# A nanobody against a putative death-on-curing protein

A glutamate stands out among the largely hydrophobic side chains of this helical site on a putative death-on-curing protein from Bacillales. In the starting nanobody (VHH), CDR3 hydrogen-bonded to it while CDR1 packed alongside. All structures and binding effects described here were computed and would need confirming by experiment.

Target sequence: MVYYLTAEEIIFLHYTIMEMYDDAEQAGIKFPDKFAWMLERPKTKLFGEEQFPSIIEKACCYYHSIATGHIFHNGNKRTALAVFVTFLDLNGYELTMTNKEAEDFTVYLAEDAKFRGNDCIQHLVRELKDYIRPIQKQKE

Starting nanobody: QVQLQESGGGLVQAGGSLRLSCAASGNTNRTFYYGWYRQAPGKEREFVAGILATLTIYADSVKGRFTISRDNAKNTVYLQMNSLKPEDTAVYYCAALFHGRDSAYWGQGTQVTVSS

The predicted pose of the binder on its target:
Amino acid sequence: MVYYLTAEEIIFLHYTIMEMYDDAEQAGIKFPDKFAWMLERPKTKLFGEEQFPSIIEKACCYYHSIATGHIFHNGNKRTALAVFVTFLDLNGYELTMTNKEAEDFTVYLAEDAKFRGNDCIQHLVRELKDYIRPIQKQKE
Amino acid sequence: QVQLQESGGGLVQAGGSLRLSCAASGNTNRTFYYGWYRQAPGKEREFVAGILATLTIYADSVKGRFTISRDNAKNTVYLQMNSLKPEDTAVYYCAALFHGRDSAYWGQGTQVTVSS
Repeated sequence: MVYYLTAEEIIFLHYTIMEMYDDAEQAGIKFPDKFAWMLERPKTKLFGEEQFPSIIEKACCYYHSIATGHIFHNGNKRTALAVFVTFLDLNGYELTMTNKEAEDFTVYLAEDAKFRGNDCIQHLVRELKDYIRPIQKQKE
Repeated sequence: QVQLQESGGGLVQAGGSLRLSCAASGNTNRTFYYGWYRQAPGKEREFVAGILATLTIYADSVKGRFTISRDNAKNTVYLQMNSLKPEDTAVYYCAALFHGRDSAYWGQGTQVTVSS
């Protein structure tokens, strides 16, 4: 069973992240249609078949959509990383990067042209898979 | 009905250390955020430290002195406070967000007093 993030949870994460960096006045959704698409992208089905069946692929959908989509007025990269690691954790995975490595990778994701075409999720999964591992802890 | 209970506050001399704990109890879902906040007399509540999975974030005023950590098996988050200063004197609150809930839950607070 996949634990998807709700609109309310993602909005909460966004505002919390913006508060932590003392940028709360620049928080908020800039493009509501892109926000709505980001929520549905990991659930995409064509002819009844999931297009992103693995947890890692679904996590990368959130990560990519938020980091590159300019969904929020500000804090897109920070929010993208927060949503990414939160989704992984809820679904039994963890990112093994340090904070610095993850922050640098998020900038790379937002800026590099390889993530702006068809197969962008496949490229992202390929680069991240060795840094994502199952959690061995019990469910909280 | 989720409850958060802080403990570990008290009186300590400047340069000393304290460890705060926040235990979550009740009908809890998976936790995806814990945070520590503080409120000094006459000031607004401010962010101190937060943890999202393995990602830790600290206010500039506490970086290098405070460490947040969590124990998922115990539904508990900790704040290790070292090199305490009089300006760290405040009521410390924990907050948590649980998957499937619409708002953050807050503890009642624990007093930390740092004497010079």

Residues are numbered sequentially along each chain, not by an antibody scheme. Each mutant carried one swap in the nanobody and was compared with the template, meaning the best design up to that point.

## T31→S

T31 in CDR1 only grazed the target's D89. The modelled interface with T31→S was about as good as the template's, and the swap was not kept.

Serine grazed D89 too, so the missing methyl group probably mattered little. Nearby, the binder's R30 traded the target's L90 for packing and a hydrogen bond with Y3, and its F32 picked up L90.

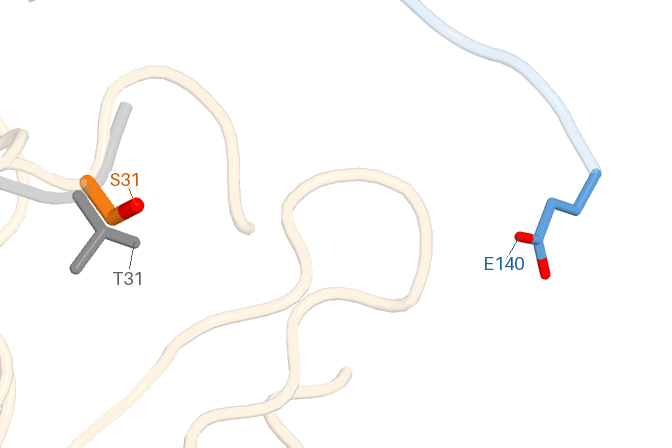
T31→S near the target's E140, with the old side chain in gray, the new one in orange and target residues in blue. In every panel, a dashed line is a polar contact in that particular model; some don't hold up in repeat predictions, and the text doesn't count them.

## N29→S

N29, also in CDR1, had no steady contact with the target. Following N29→S, predicted binding was essentially unaltered, and the template stood.

Serine made no lasting contact either, while the binder's A104 slipped off the target's F12. Exchanging small polar residues away from the interface presumably left little to gain or lose.

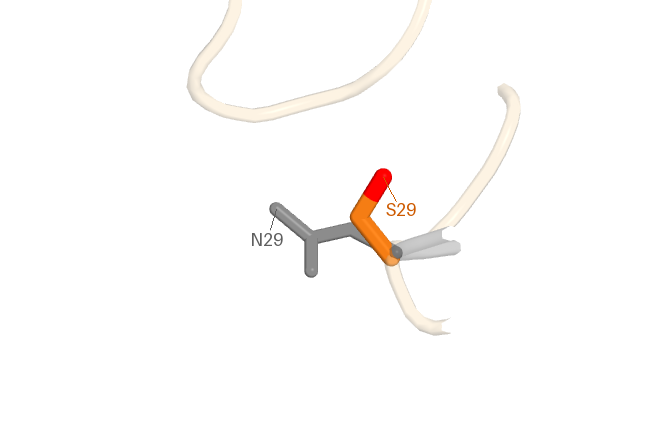
N29→S, with no target residue close enough to draw.

## I57→V

I57 in CDR2 packed against the target's M20 and Y21. After I57→V, the nanobody was expected to bind much as before, so isoleucine stayed.

Valine kept both partners. It is branched and hydrophobic like isoleucine but one carbon shorter, and that carbon seemed dispensable on this patch.

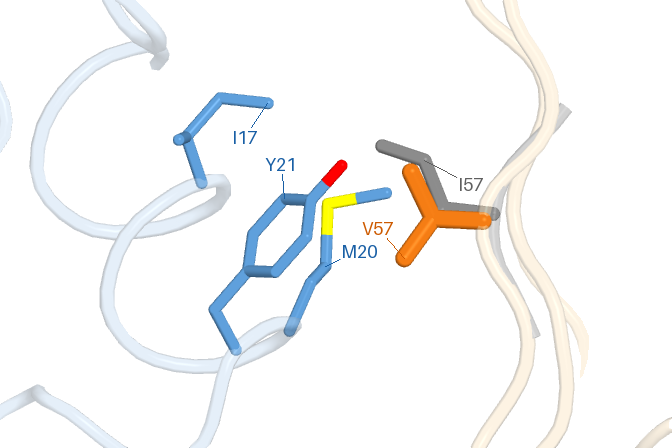
I57→V beside the target's I17, M20 and Y21.

## L97→Y

L97 in CDR3 rested on the target's F12. The modelled interface with L97→Y was better than the template's, and this mutant became the new template.

Tyrosine held F12 and also packed against the target's E9, the glutamate bonded to CDR3. The binder's F32 and Y33 both gained contact with F12, and F32 reached L90, although A104 lost its packing on F12. The longer side chain, with its broad face, may have helped the binder close around the target's aromatic ring.

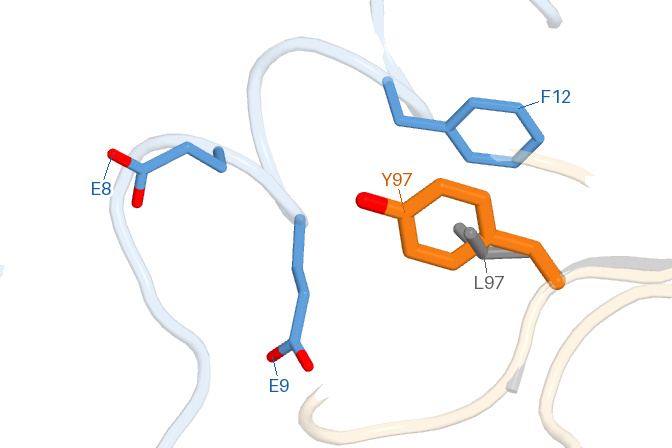
L97→Y beside the target's E8, E9 and F12.

## A104→L

A104 in CDR3 now only brushed the target's F12. Following A104→L, computed binding was about the same, and alanine was retained.

Leucine packed on F12, but the binder's D102 came close to the target's E8, pairing two negative charges. Repulsion may have offset the added packing, or F12 may already have been covered well enough.

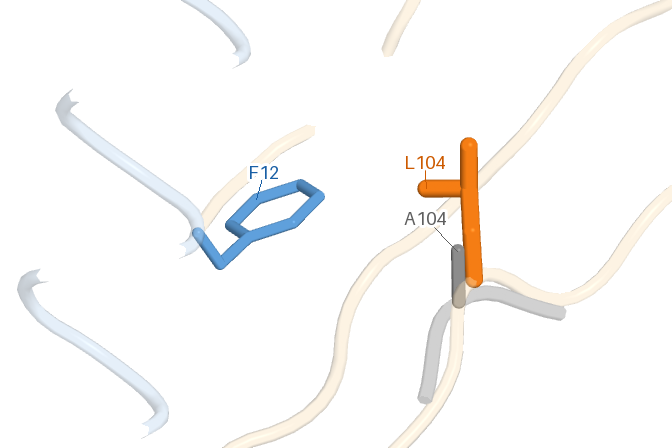
A104→L beside the target's F12.

## F32→L

F32 in CDR1 lay among the target's E9, F12, L13, T86 and L90. After F32→L, the nanobody was predicted to bind more tightly, and the swap joined Y97 in the template.

Leucine kept E9, T86 and L90, gave up F12 and L13, and reached L5. Elsewhere, the binder's A104 returned to F12 and its L52 lost its packing on L13. The likely explanation was shape: a smaller, branched hydrophobic side chain may have settled between the target's helices more comfortably than a flat, rigid ring.

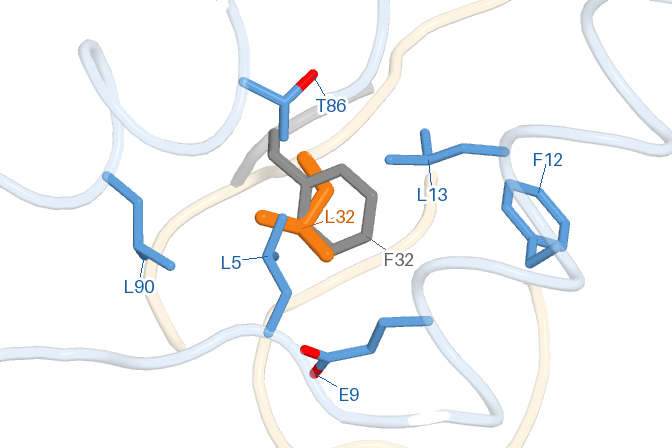
F32→L among the target's L5, E9, F12, L13, T86 and L90.

## L52→I

L52 in CDR2 lightly touched the target's L13, I17, A82, V85 and T86. The modelled interface with L52→I was on a par with the template's, and the swap was set aside.

Isoleucine packed on L13 and I17. However, the binder's L55 exchanged the target's V85 for A82, and L32 lost L5. Moving the branch point appeared to redistribute the hydrophobic packing without improving it.

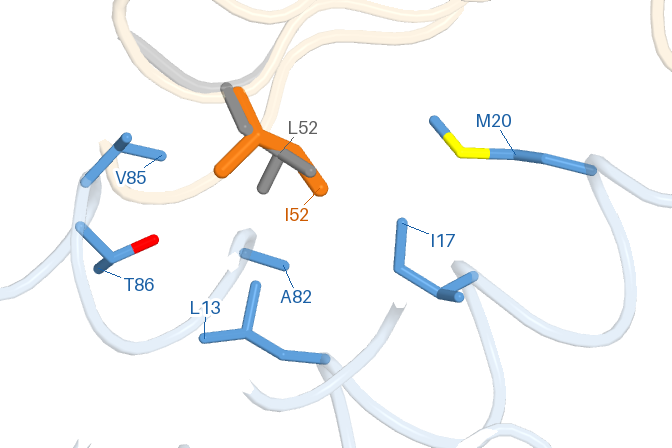
L52→I among the target's L13, I17, M20, A82, V85 and T86.

## R30→K

R30 in CDR1 hydrogen-bonded to the target's Y3 and packed on Y3 and L90. Following R30→K, predicted binding hardly changed, and arginine remained.

Lysine kept only L90, which the hydrocarbon stem of either residue could cover. The interactions with Y3 therefore probably contributed little.

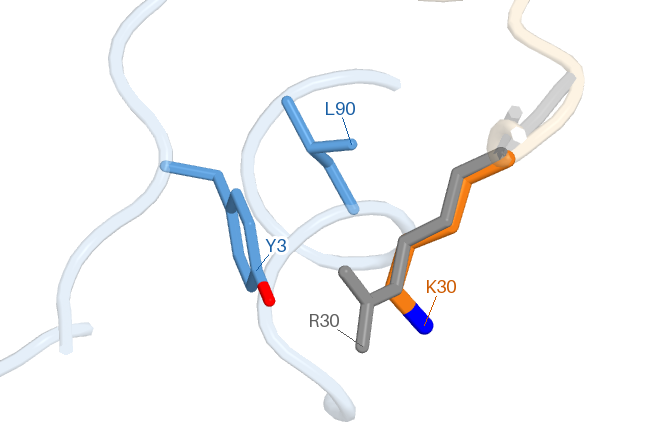
R30→K beside the target's Y3 and L90.

## I57→V with L32 and Y97

In the updated template, I57 of CDR2 still lay against the target's M20 and Y21. After I57→V, the nanobody was again expected to bind as before, and the swap was not adopted.

Valine preserved both contacts, and the binder's L55 gained the target's A82. Agreement across both backgrounds suggested that either branched side chain covered this patch adequately.

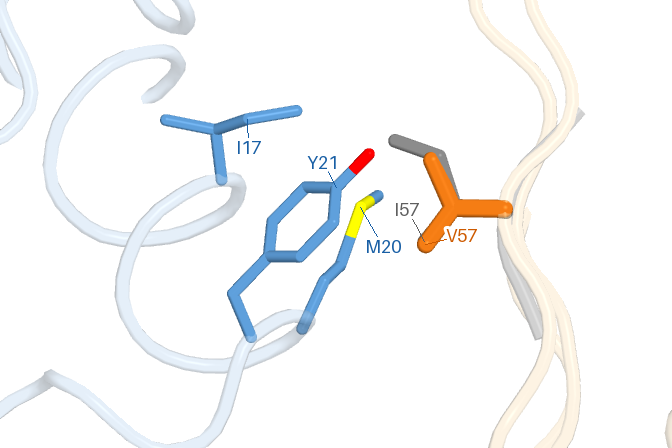
I57→V in the updated template, beside the target's I17, M20 and Y21.

## L32→G

L32 in CDR1 packed against the target's L5, E9, T86 and L90. The modelled interface with L32→G was far worse than the template's, so leucine stayed.

Glycine made no steady contact, and the binder's Y33 lost the target's F12. New packing by the binder's L52 on L13 and V85 did not compensate. Removing the side chain probably left a cavity and may also have loosened the loop. Taken with phenylalanine, this suggested a space that needed filling and suited leucine's size and shape.

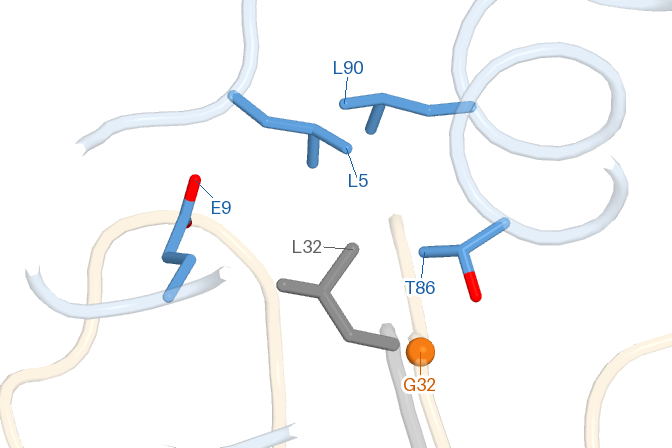
L32→G among the target's L5, E9, T86 and L90.

## S103→D

S103 in CDR3 made no lasting contact with the target. Following S103→D, computed binding was effectively unaltered, and the template was left alone.

Aspartate found no partner either. Its negative charge was presumably too far from the target to matter.

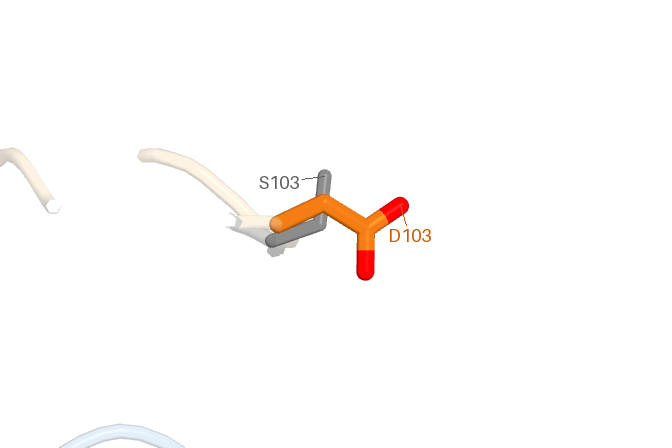
S103→D, with no target residue near enough to show.

## Y97→R

Y97 in CDR3 packed on the target's E9 and F12. After Y97→R, the nanobody was predicted to bind about as tightly, and tyrosine was retained.

Arginine kept F12 but lost the packing on E9, and no salt bridge appeared despite the nearby glutamates. Tyrosine and arginine both outreach leucine and carry a flat group, so covering F12 with a long side chain may have mattered more than aromaticity or touching E9.

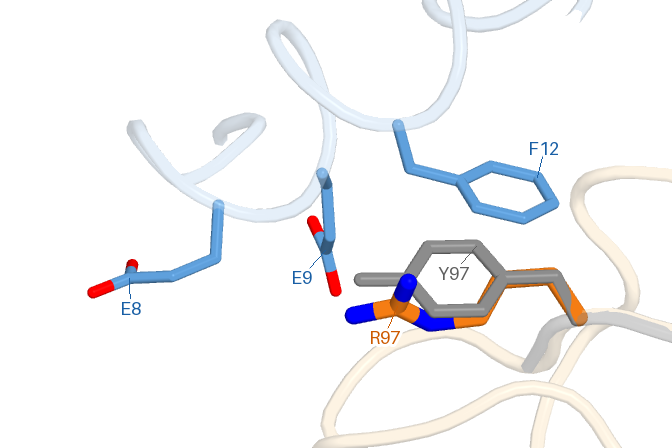
Y97→R beside the target's E8, E9 and F12.

## G100→N

G100 in CDR3 hydrogen-bonded through its backbone to the target's E9. The modelled interface with G100→N roughly equalled the template's, and glycine stayed.

Asparagine made the same bond and added nothing else. A main-chain bond can survive a change of side chain if the loop holds its shape, as it apparently did here.

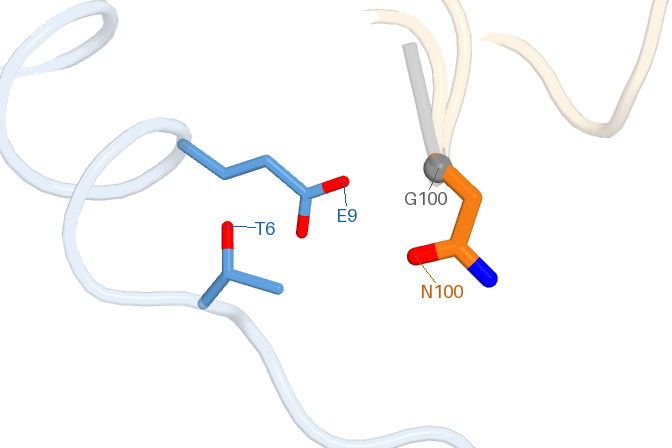
G100→N beside the target's T6 and E9.

## H99→K

H99 in CDR3 hydrogen-bonded to the target's E9 and packed on E9 and L90. Following H99→K, predicted binding was much the same, and the swap was not carried forward.

Lysine lost those contacts and lay against the target's Y3 instead. The binder's R30 gained a salt bridge with D89 and a hydrogen bond to its backbone, while L32 lost L5. These gains and losses may have cancelled, leaving the worth of the histidine bond uncertain.

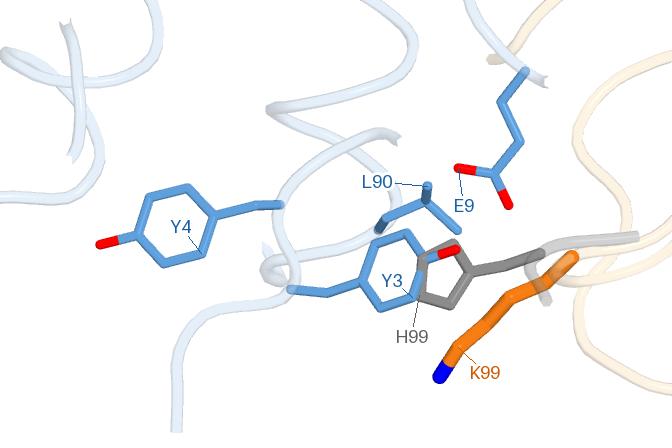
H99→K beside the target's Y3, Y4, E9 and L90.

## F98→W

F98 in CDR3 made only glancing contact with the target's E9. After F98→W, the nanobody was expected to bind as it had before, and phenylalanine remained.

Tryptophan likewise just skimmed E9, so its extra ring area probably lay away from the target.

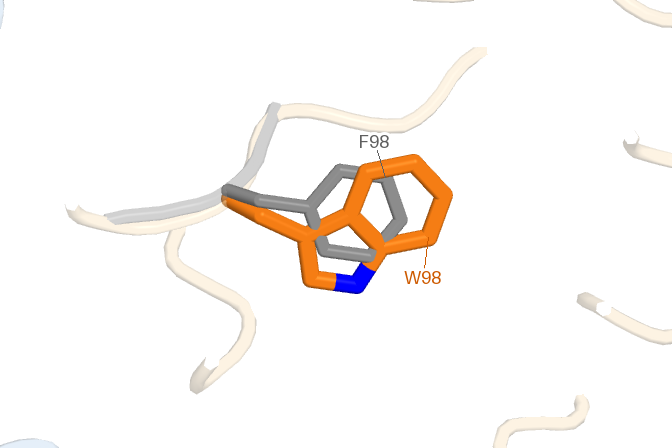
F98→W, with no target residue within drawing range.

## The resulting design

The best design carried L97→Y and F32→L. It was predicted to bind far better than the starting nanobody, with a confidently modelled interface.

Final nanobody: QVQLQESGGGLVQAGGSLRLSCAASGNTNRTLYYGWYRQAPGKEREFVAGILATLTIYADSVKGRFTISRDNAKNTVYLQMNSLKPEDTAVYYCAAYFHGRDSAYWGQGTQVTVSS

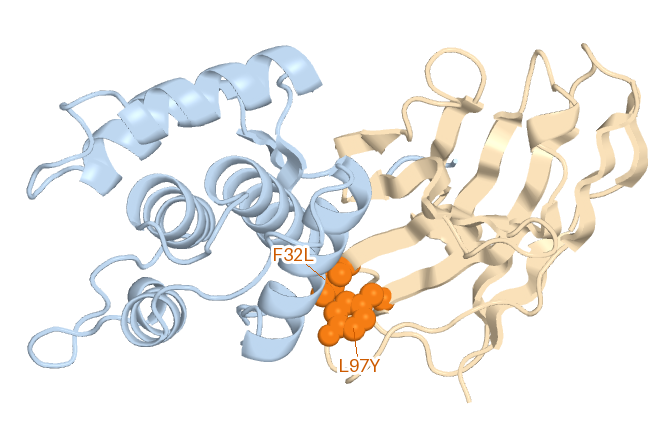
The whole final complex, with the target in pale blue, the binder in pale orange and the side chains that differ from the start as orange spheres.

## What this target wants

The predictions favored a snug hydrophobic fit at binder position 32, against the target's L5, E9, T86 and L90, where leucine did better than phenylalanine. At position 97 they favored a long side chain over the target's F12: tyrosine improved on leucine, and arginine later matched tyrosine.

Around these, the models placed the binder's Y33, F47 and I57 on the target's M20, and A53 and L55 on V85. Branched hydrophobic residues served at 52 and 57, with some freedom of choice. Polar links ran from the binder's H99 and G100 backbone to E9, its T56 backbone to N99, R30 to Y3, and framework R70 to D89. Positions 33, 47, 53, 55, 56 and 70 were never varied, so their requirements remained untested.

The clearest thing to avoid was emptying position 32. Extra bulk at 98 or 104, new charges at 99 or 103, and conservative swaps at 29 to 31 brought no predicted gain.